# A minibinder for a Streptomyces chromosome segregation ATPase

The starting design was a 92-residue minibinder that laid three helices against the largely helical surface of its target, a chromosome segregation ATPase from Streptomyces. It also paired a short strand with a target strand.

Target sequence: MADNSPKRKAVQSEERPKWVPLREDQHSELSTLARELMLSRARKTERITENTVIRLAVDLVLRHPELLVGDTEDDLRTNMLGRFEQLLERERELLAGGAGEEPGESQ

Starting binder sequence: GRPLTPQEERDRRAQRIASVLVGLAVGYIGLEAARRAPPENRPRAARIARRALEIGRRMIENAAAPADAPLVFLRANLRPDPSLWDRVLRRF

Binder helices 1 and 2 covered hydrophobic target residues including L30, L33, M80 and F84, with salt bridges nearby. The binder strand hydrogen-bonded to the target backbone at K18, V20 and L22, while helix 3 rested against target L56.

All structures and outcomes here were predicted by computer, and none was tested experimentally. Each design carried one or two replacements in the binder and was built from, and compared with, the current lead, initially the starting design.

## Design 1: R58K

Binder R58, in helix 2, formed a salt bridge with target E29. The prediction for R58K was essentially no change from the current lead. Lysine kept the bridge, suggesting that either positive side chain could serve.

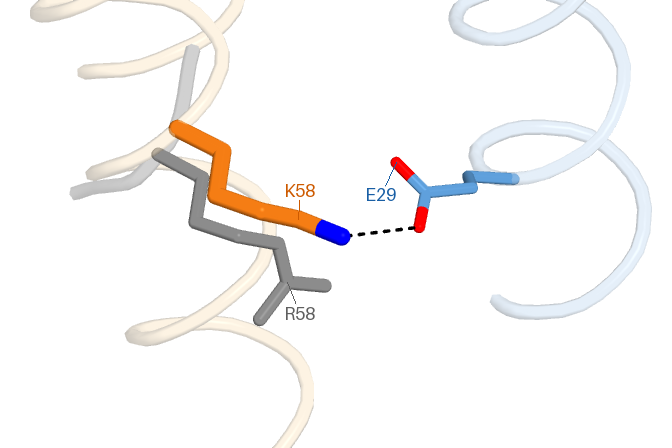
R58K beside target E29, with the old side chain in gray, the new one in orange and the target in blue. The close-ups each come from a single predicted structure, whose polar contacts are dashed; the text follows the consensus of the predictions, so the two can differ.

## Design 2: V88M

Binder V88, in helix 3, nestled against target I48, T52 and L56. In this binder, V88M did not appreciably alter predicted binding. The longer methionine lay against target E46 and T52, apparently an even exchange of contacts.

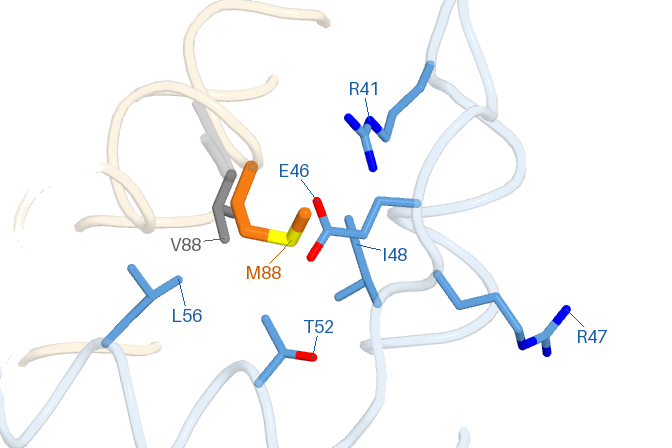
V88M among target E46, I48, T52 and L56.

## Design 3: I17L and R42S

Binder I17 in helix 1 grazed target E73, and binder R42 in helix 2 grazed target L94. With I17L and R42S, the complex was expected to be about as stable as before. Leucine settled against E73, while serine found no lasting partner. Both original contacts were marginal, so there was probably little to lose.

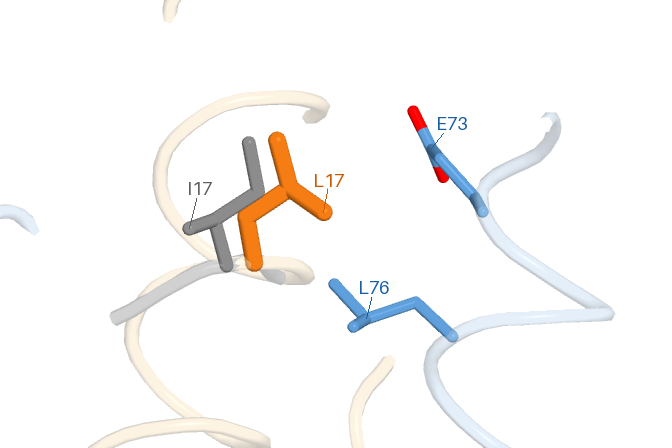
I17L near target E73 and L76.

## Design 4: L71F and R79D

In the loops flanking the binder strand, L71 touched target P21 and R79 touched target E15. Set against the current lead, the L71F/R79D variant was inferior in predicted binding.

Phenylalanine only skimmed target P21 through R23, and binder residues 63 to 65 lost their contacts with R23. Aspartate lay near target D59, another negative residue. A displaced loop or charge repulsion could have been responsible, but neither replacement was tested alone.

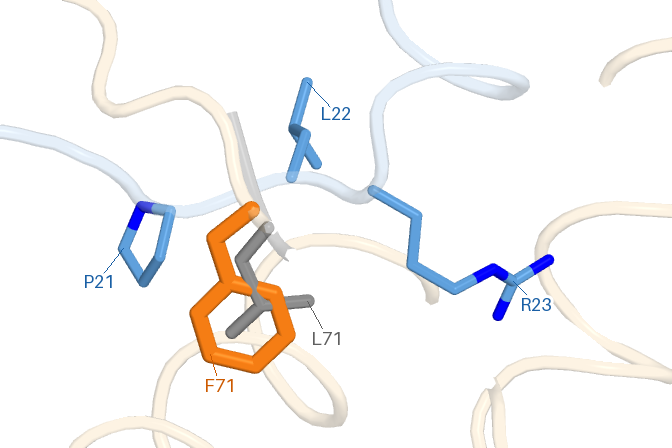
L71F beside target P21, L22 and R23.

## Design 5: A25S and F73Y

Binder A25 in helix 1 faced target A57, and binder F73 in the strand covered target W19 and P21. Together, A25S and F73Y registered no clear computed change from the current lead. Serine still met A57, and tyrosine retained P21, though not W19. Roughly preserving each residue's size may have been enough.

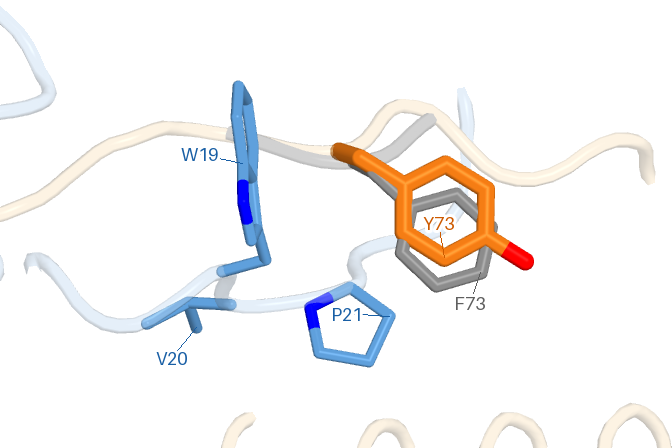
F73Y alongside target W19, V20 and P21.

## Design 6: I48M and M59L

In binder helix 2, I48 contacted target L37, while M59 contacted target Q26 and L30. I48M and M59L left predicted binding much the same. The new methionine met L37, and the leucine kept only Q26. Both positions remained hydrophobic without reaching new partners, which may explain the tie.

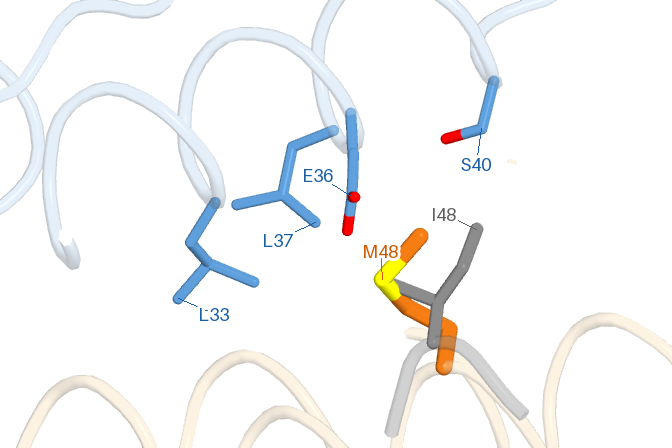
I48M near target L33, E36, L37 and S40.

## Design 7: R79Y and P82R

In a binder loop, R79 touched target E15, and the P82 backbone hydrogen-bonded to target R63. On acquiring R79Y and P82R, the binder was predicted to form a similarly stable complex. Tyrosine merely brushed target N51, and arginine brought a like charge near R63. The contacts did not explain why these apparent drawbacks were tolerated.

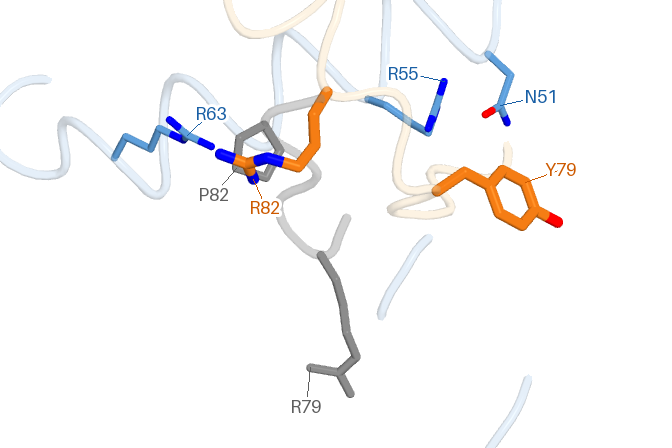
R79Y and P82R near target N51, R55 and R63, with the old binder overlaid on the new pose.

## Design 8: P43Q

Binder P43, in helix 2, scarcely reached target G98. In modelled binding, the P43Q variant was indistinguishable from the current lead. Glutamine made only glancing contact with target G97 and G98, consistent with a peripheral position.

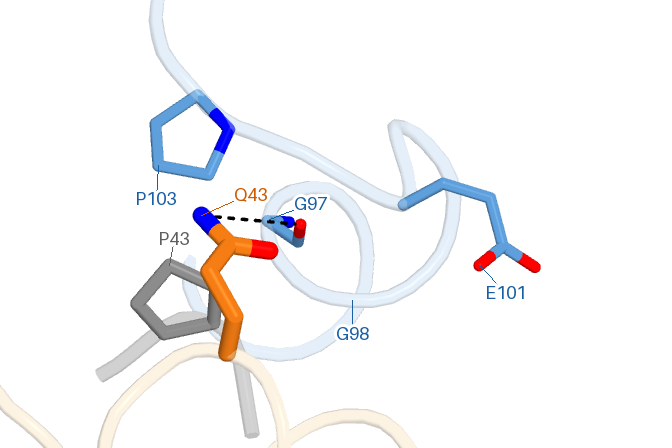
P43Q near target G97, G98, E101 and P103.

## Design 9: G56F

Binder G56, in helix 2, lay just within reach of target F84. The predicted result of G56F was a regression from the current lead.

The new ring pressed against F84, but binder L24 and I60 lost their packing there, and binder V20 parted from target R77. Glycine probably left room for neighboring side chains to reach the target, so one added contact came at the expense of others.

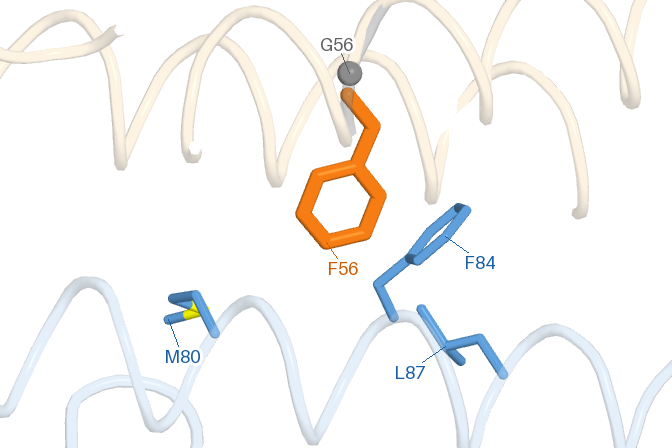
G56F among target M80, F84 and L87.

## Design 10: R87Y

Binder R87, in helix 3, formed a salt bridge with target E46 and a backbone hydrogen bond to target R41, but sat near the target's positive R55. R87Y had little effect on predicted binding. Tyrosine made no persistent target contact, so lost attraction and relieved repulsion may have balanced.

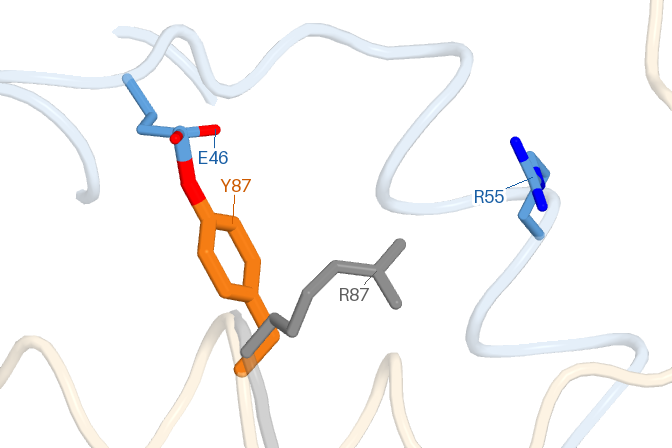
R87Y with target E46 and R55.

## Design 11: R16A and V20M

In binder helix 1, R16 formed a salt bridge with target E73, and V20 lay against target R77 and M80. Given R16A and V20M, the expected stability of the complex was about unchanged. Alanine touched E73 without the bridge, while methionine added target L76 to valine's partners. A loss may have offset a gain, or both replacements may have been neutral.

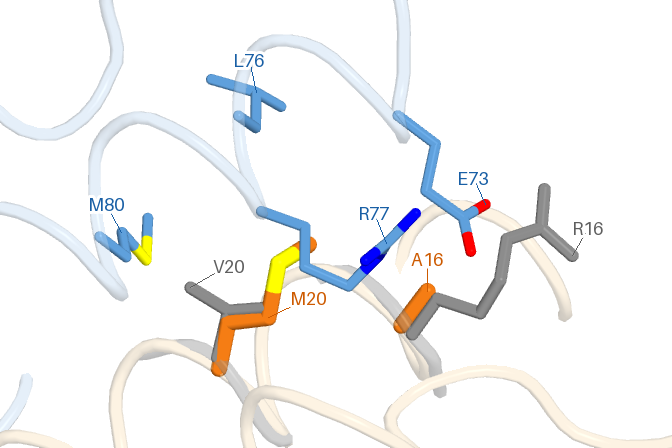
V20M and R16A with target E73, L76, R77 and M80.

## Design 12: I48F

Binder I48, in helix 2, rested on target L37. Compared with the current lead, the I48F variant showed superior predicted binding, and it was carried forward as the new lead.

Phenylalanine spanned target L33, E36 and L37, although binder A52 lost contact with L33. The broad ring probably covered this face of the target helix more fully than isoleucine, or the methionine of design 6, burying more nonpolar surface.

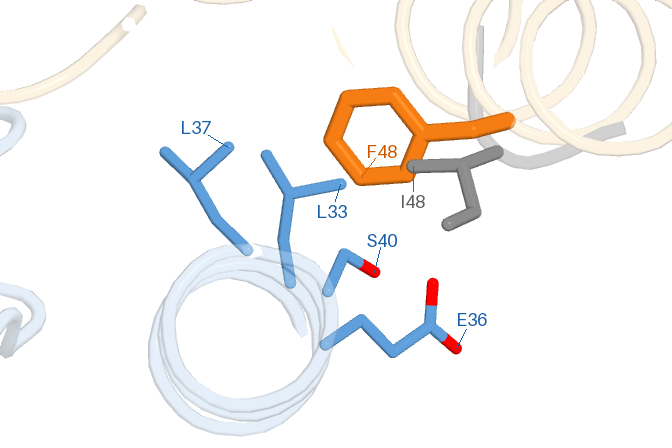
I48F against target L33, E36, L37 and S40.

## Design 13: F48N

Binder F48 now covered target L33, E36 and L37. In this binder, F48N reduced predicted binding, so phenylalanine stayed. Asparagine touched E36 and hydrogen-bonded to its backbone but gave up both leucines. A polar bond seemed a poor substitute for hydrophobic coverage here.

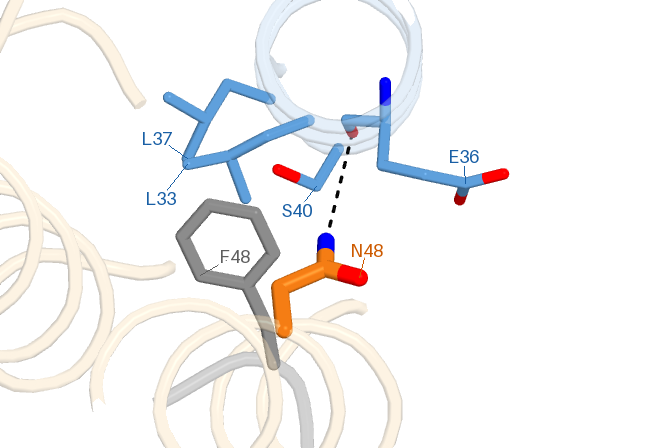
F48N beside target L33, E36, L37 and S40.

## Design 14: Y28W and V88W

Binder Y28 in helix 1 contacted target L60 and L87, and binder V88 in helix 3 now contacted target L37 and L56. With Y28W and V88W, the complex was predicted to be less stable.

Binder W28 only grazed L87, and W88 had no consistent target partner. The bulky rings may have fitted poorly, although the blame could not be assigned to either alone.

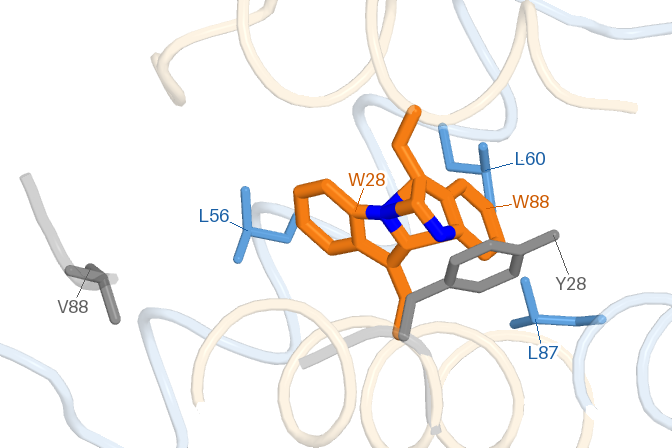
V88W and Y28W near target L56, L60 and L87, with the old binder overlaid on the new pose.

## Design 15: S19N

Binder S19, in helix 1, hydrogen-bonded to target Q26. S19N was computed to be a step back from the current lead. Asparagine kept that bond, but binder A63 and A65 lost their backbone hydrogen bonds to target R23. The larger side chain may have disturbed this nearby network.

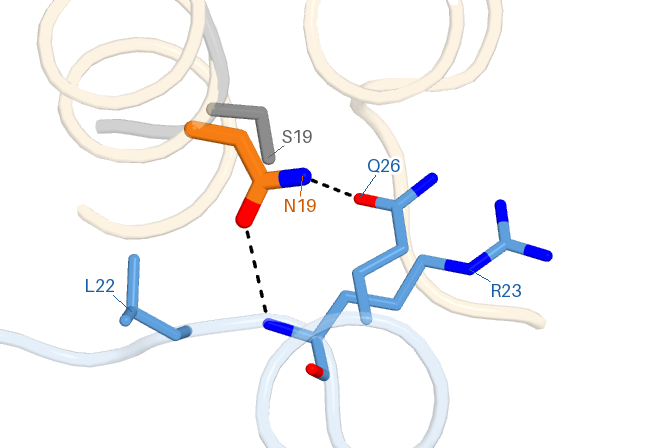
S19N near target L22, R23 and Q26.

## Design 16: V20M and V26A

In binder helix 1, V20 touched target R77 and M80, and V26 touched target L33. Together, V20M and V26A boosted predicted binding, and both joined F48 in the current lead.

Each new residue kept its predecessor's partners. Elsewhere, binder Q15 and S19 gained packing against target Q26, and Q15 also hydrogen-bonded to it, while some contacts disappeared, including the salt bridge from binder R35 to target E91. Helix 1 may have settled more favorably. V20M had brought no net gain alongside R16A, and V26A was never tried alone, so the credit belonged to the pair.

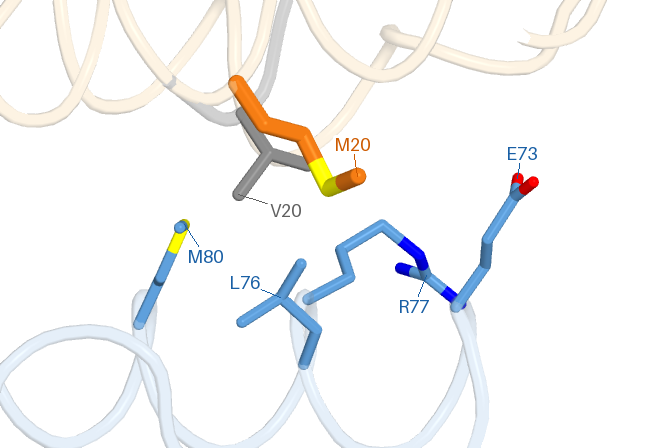
V20M among target E73, L76, R77 and M80.

## Design 17: F48V and R57Y

In binder helix 2, F48 covered target L33, E36, L37 and S40, while R57 leaned on target F84. Set against the current lead, the F48V/R57Y variant was predicted to bind less well.

Valine retained only E36 and L37, whereas tyrosine contacted target L81 and F84. Reduced coverage at binder position 48 would fit the earlier designs, though R57Y might also have contributed.

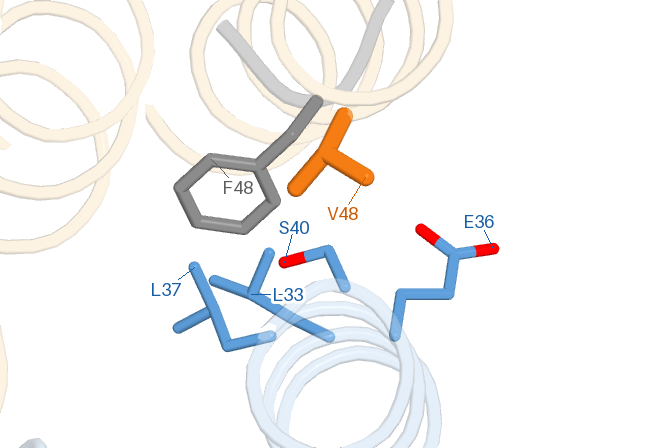
F48V facing target L33, E36, L37 and S40.

## Design 18: P82A

Binder loop residue P82 now made only faint contact with target R63. The prediction for P82A was no real change from the current lead, which was retained. Alanine was just as loosely engaged with R63, suggesting that the proline ring mattered little.

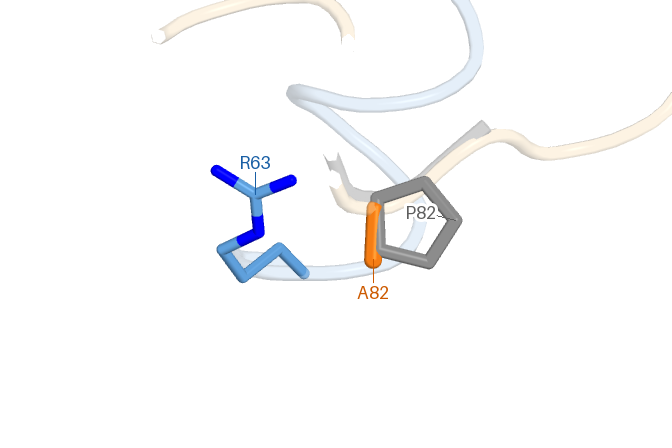
P82A near target R63.

## The final design and what the target favored

Design 16, carrying V20M, V26A and I48F, ranked best overall. It was predicted to be far better than the start, and its interface was modelled with confidence.

Final binder sequence: GRPLTPQEERDRRAQRIASMLVGLAAGYIGLEAARRAPPENRPRAARFARRALEIGRRMIENAAAPADAPLVFLRANLRPDPSLWDRVLRRF

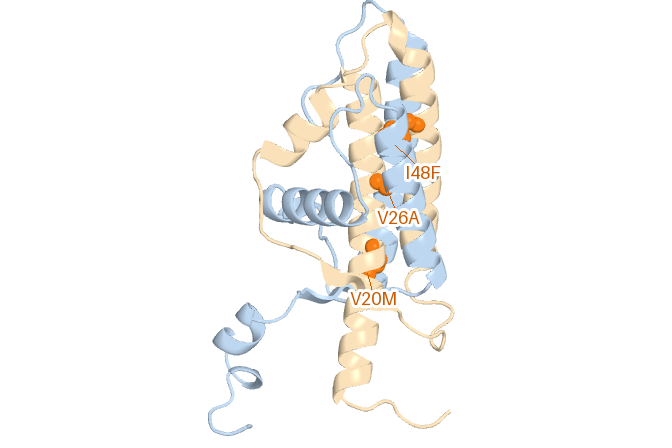
The final complex, with the target in pale blue, the binder in pale orange and the side chains from V20M, V26A and I48F as orange spheres.

The predictions favored hydrophobic side chains sized to their surroundings. The clearest preference was for a broad aromatic ring at binder position 48, over target L33, E36, L37 and S40. Methionine at binder position 20 and alanine at 26 were favored together. Binder L24, Y28, L53 and I60 covered the target patch around L60, M80, F84 and L87, while binder L84, W85 and V88 gathered around target L56.

Polar contacts completed the modelled interface. Binder V72, L74 and A76 paired with the target strand through their backbones, and the small binder S19 hydrogen-bonded to target Q26. Positive binder residues met acidic target partners: R13 and R16 with E73, R50 with E91, R51 with E36, and R58 with E29, where lysine also served. Many of these positions were never varied, so their roles were inferred from contacts alone.

The predictions argued against a small polar residue at binder position 48, a bulky ring in place of G56, and asparagine in place of S19. They also disfavored the pairs Y28W/V88W, L71F/R79D and F48V/R57Y. Added bulk appeared useful where it covered available hydrophobic surface, and costly where it crowded out established packing.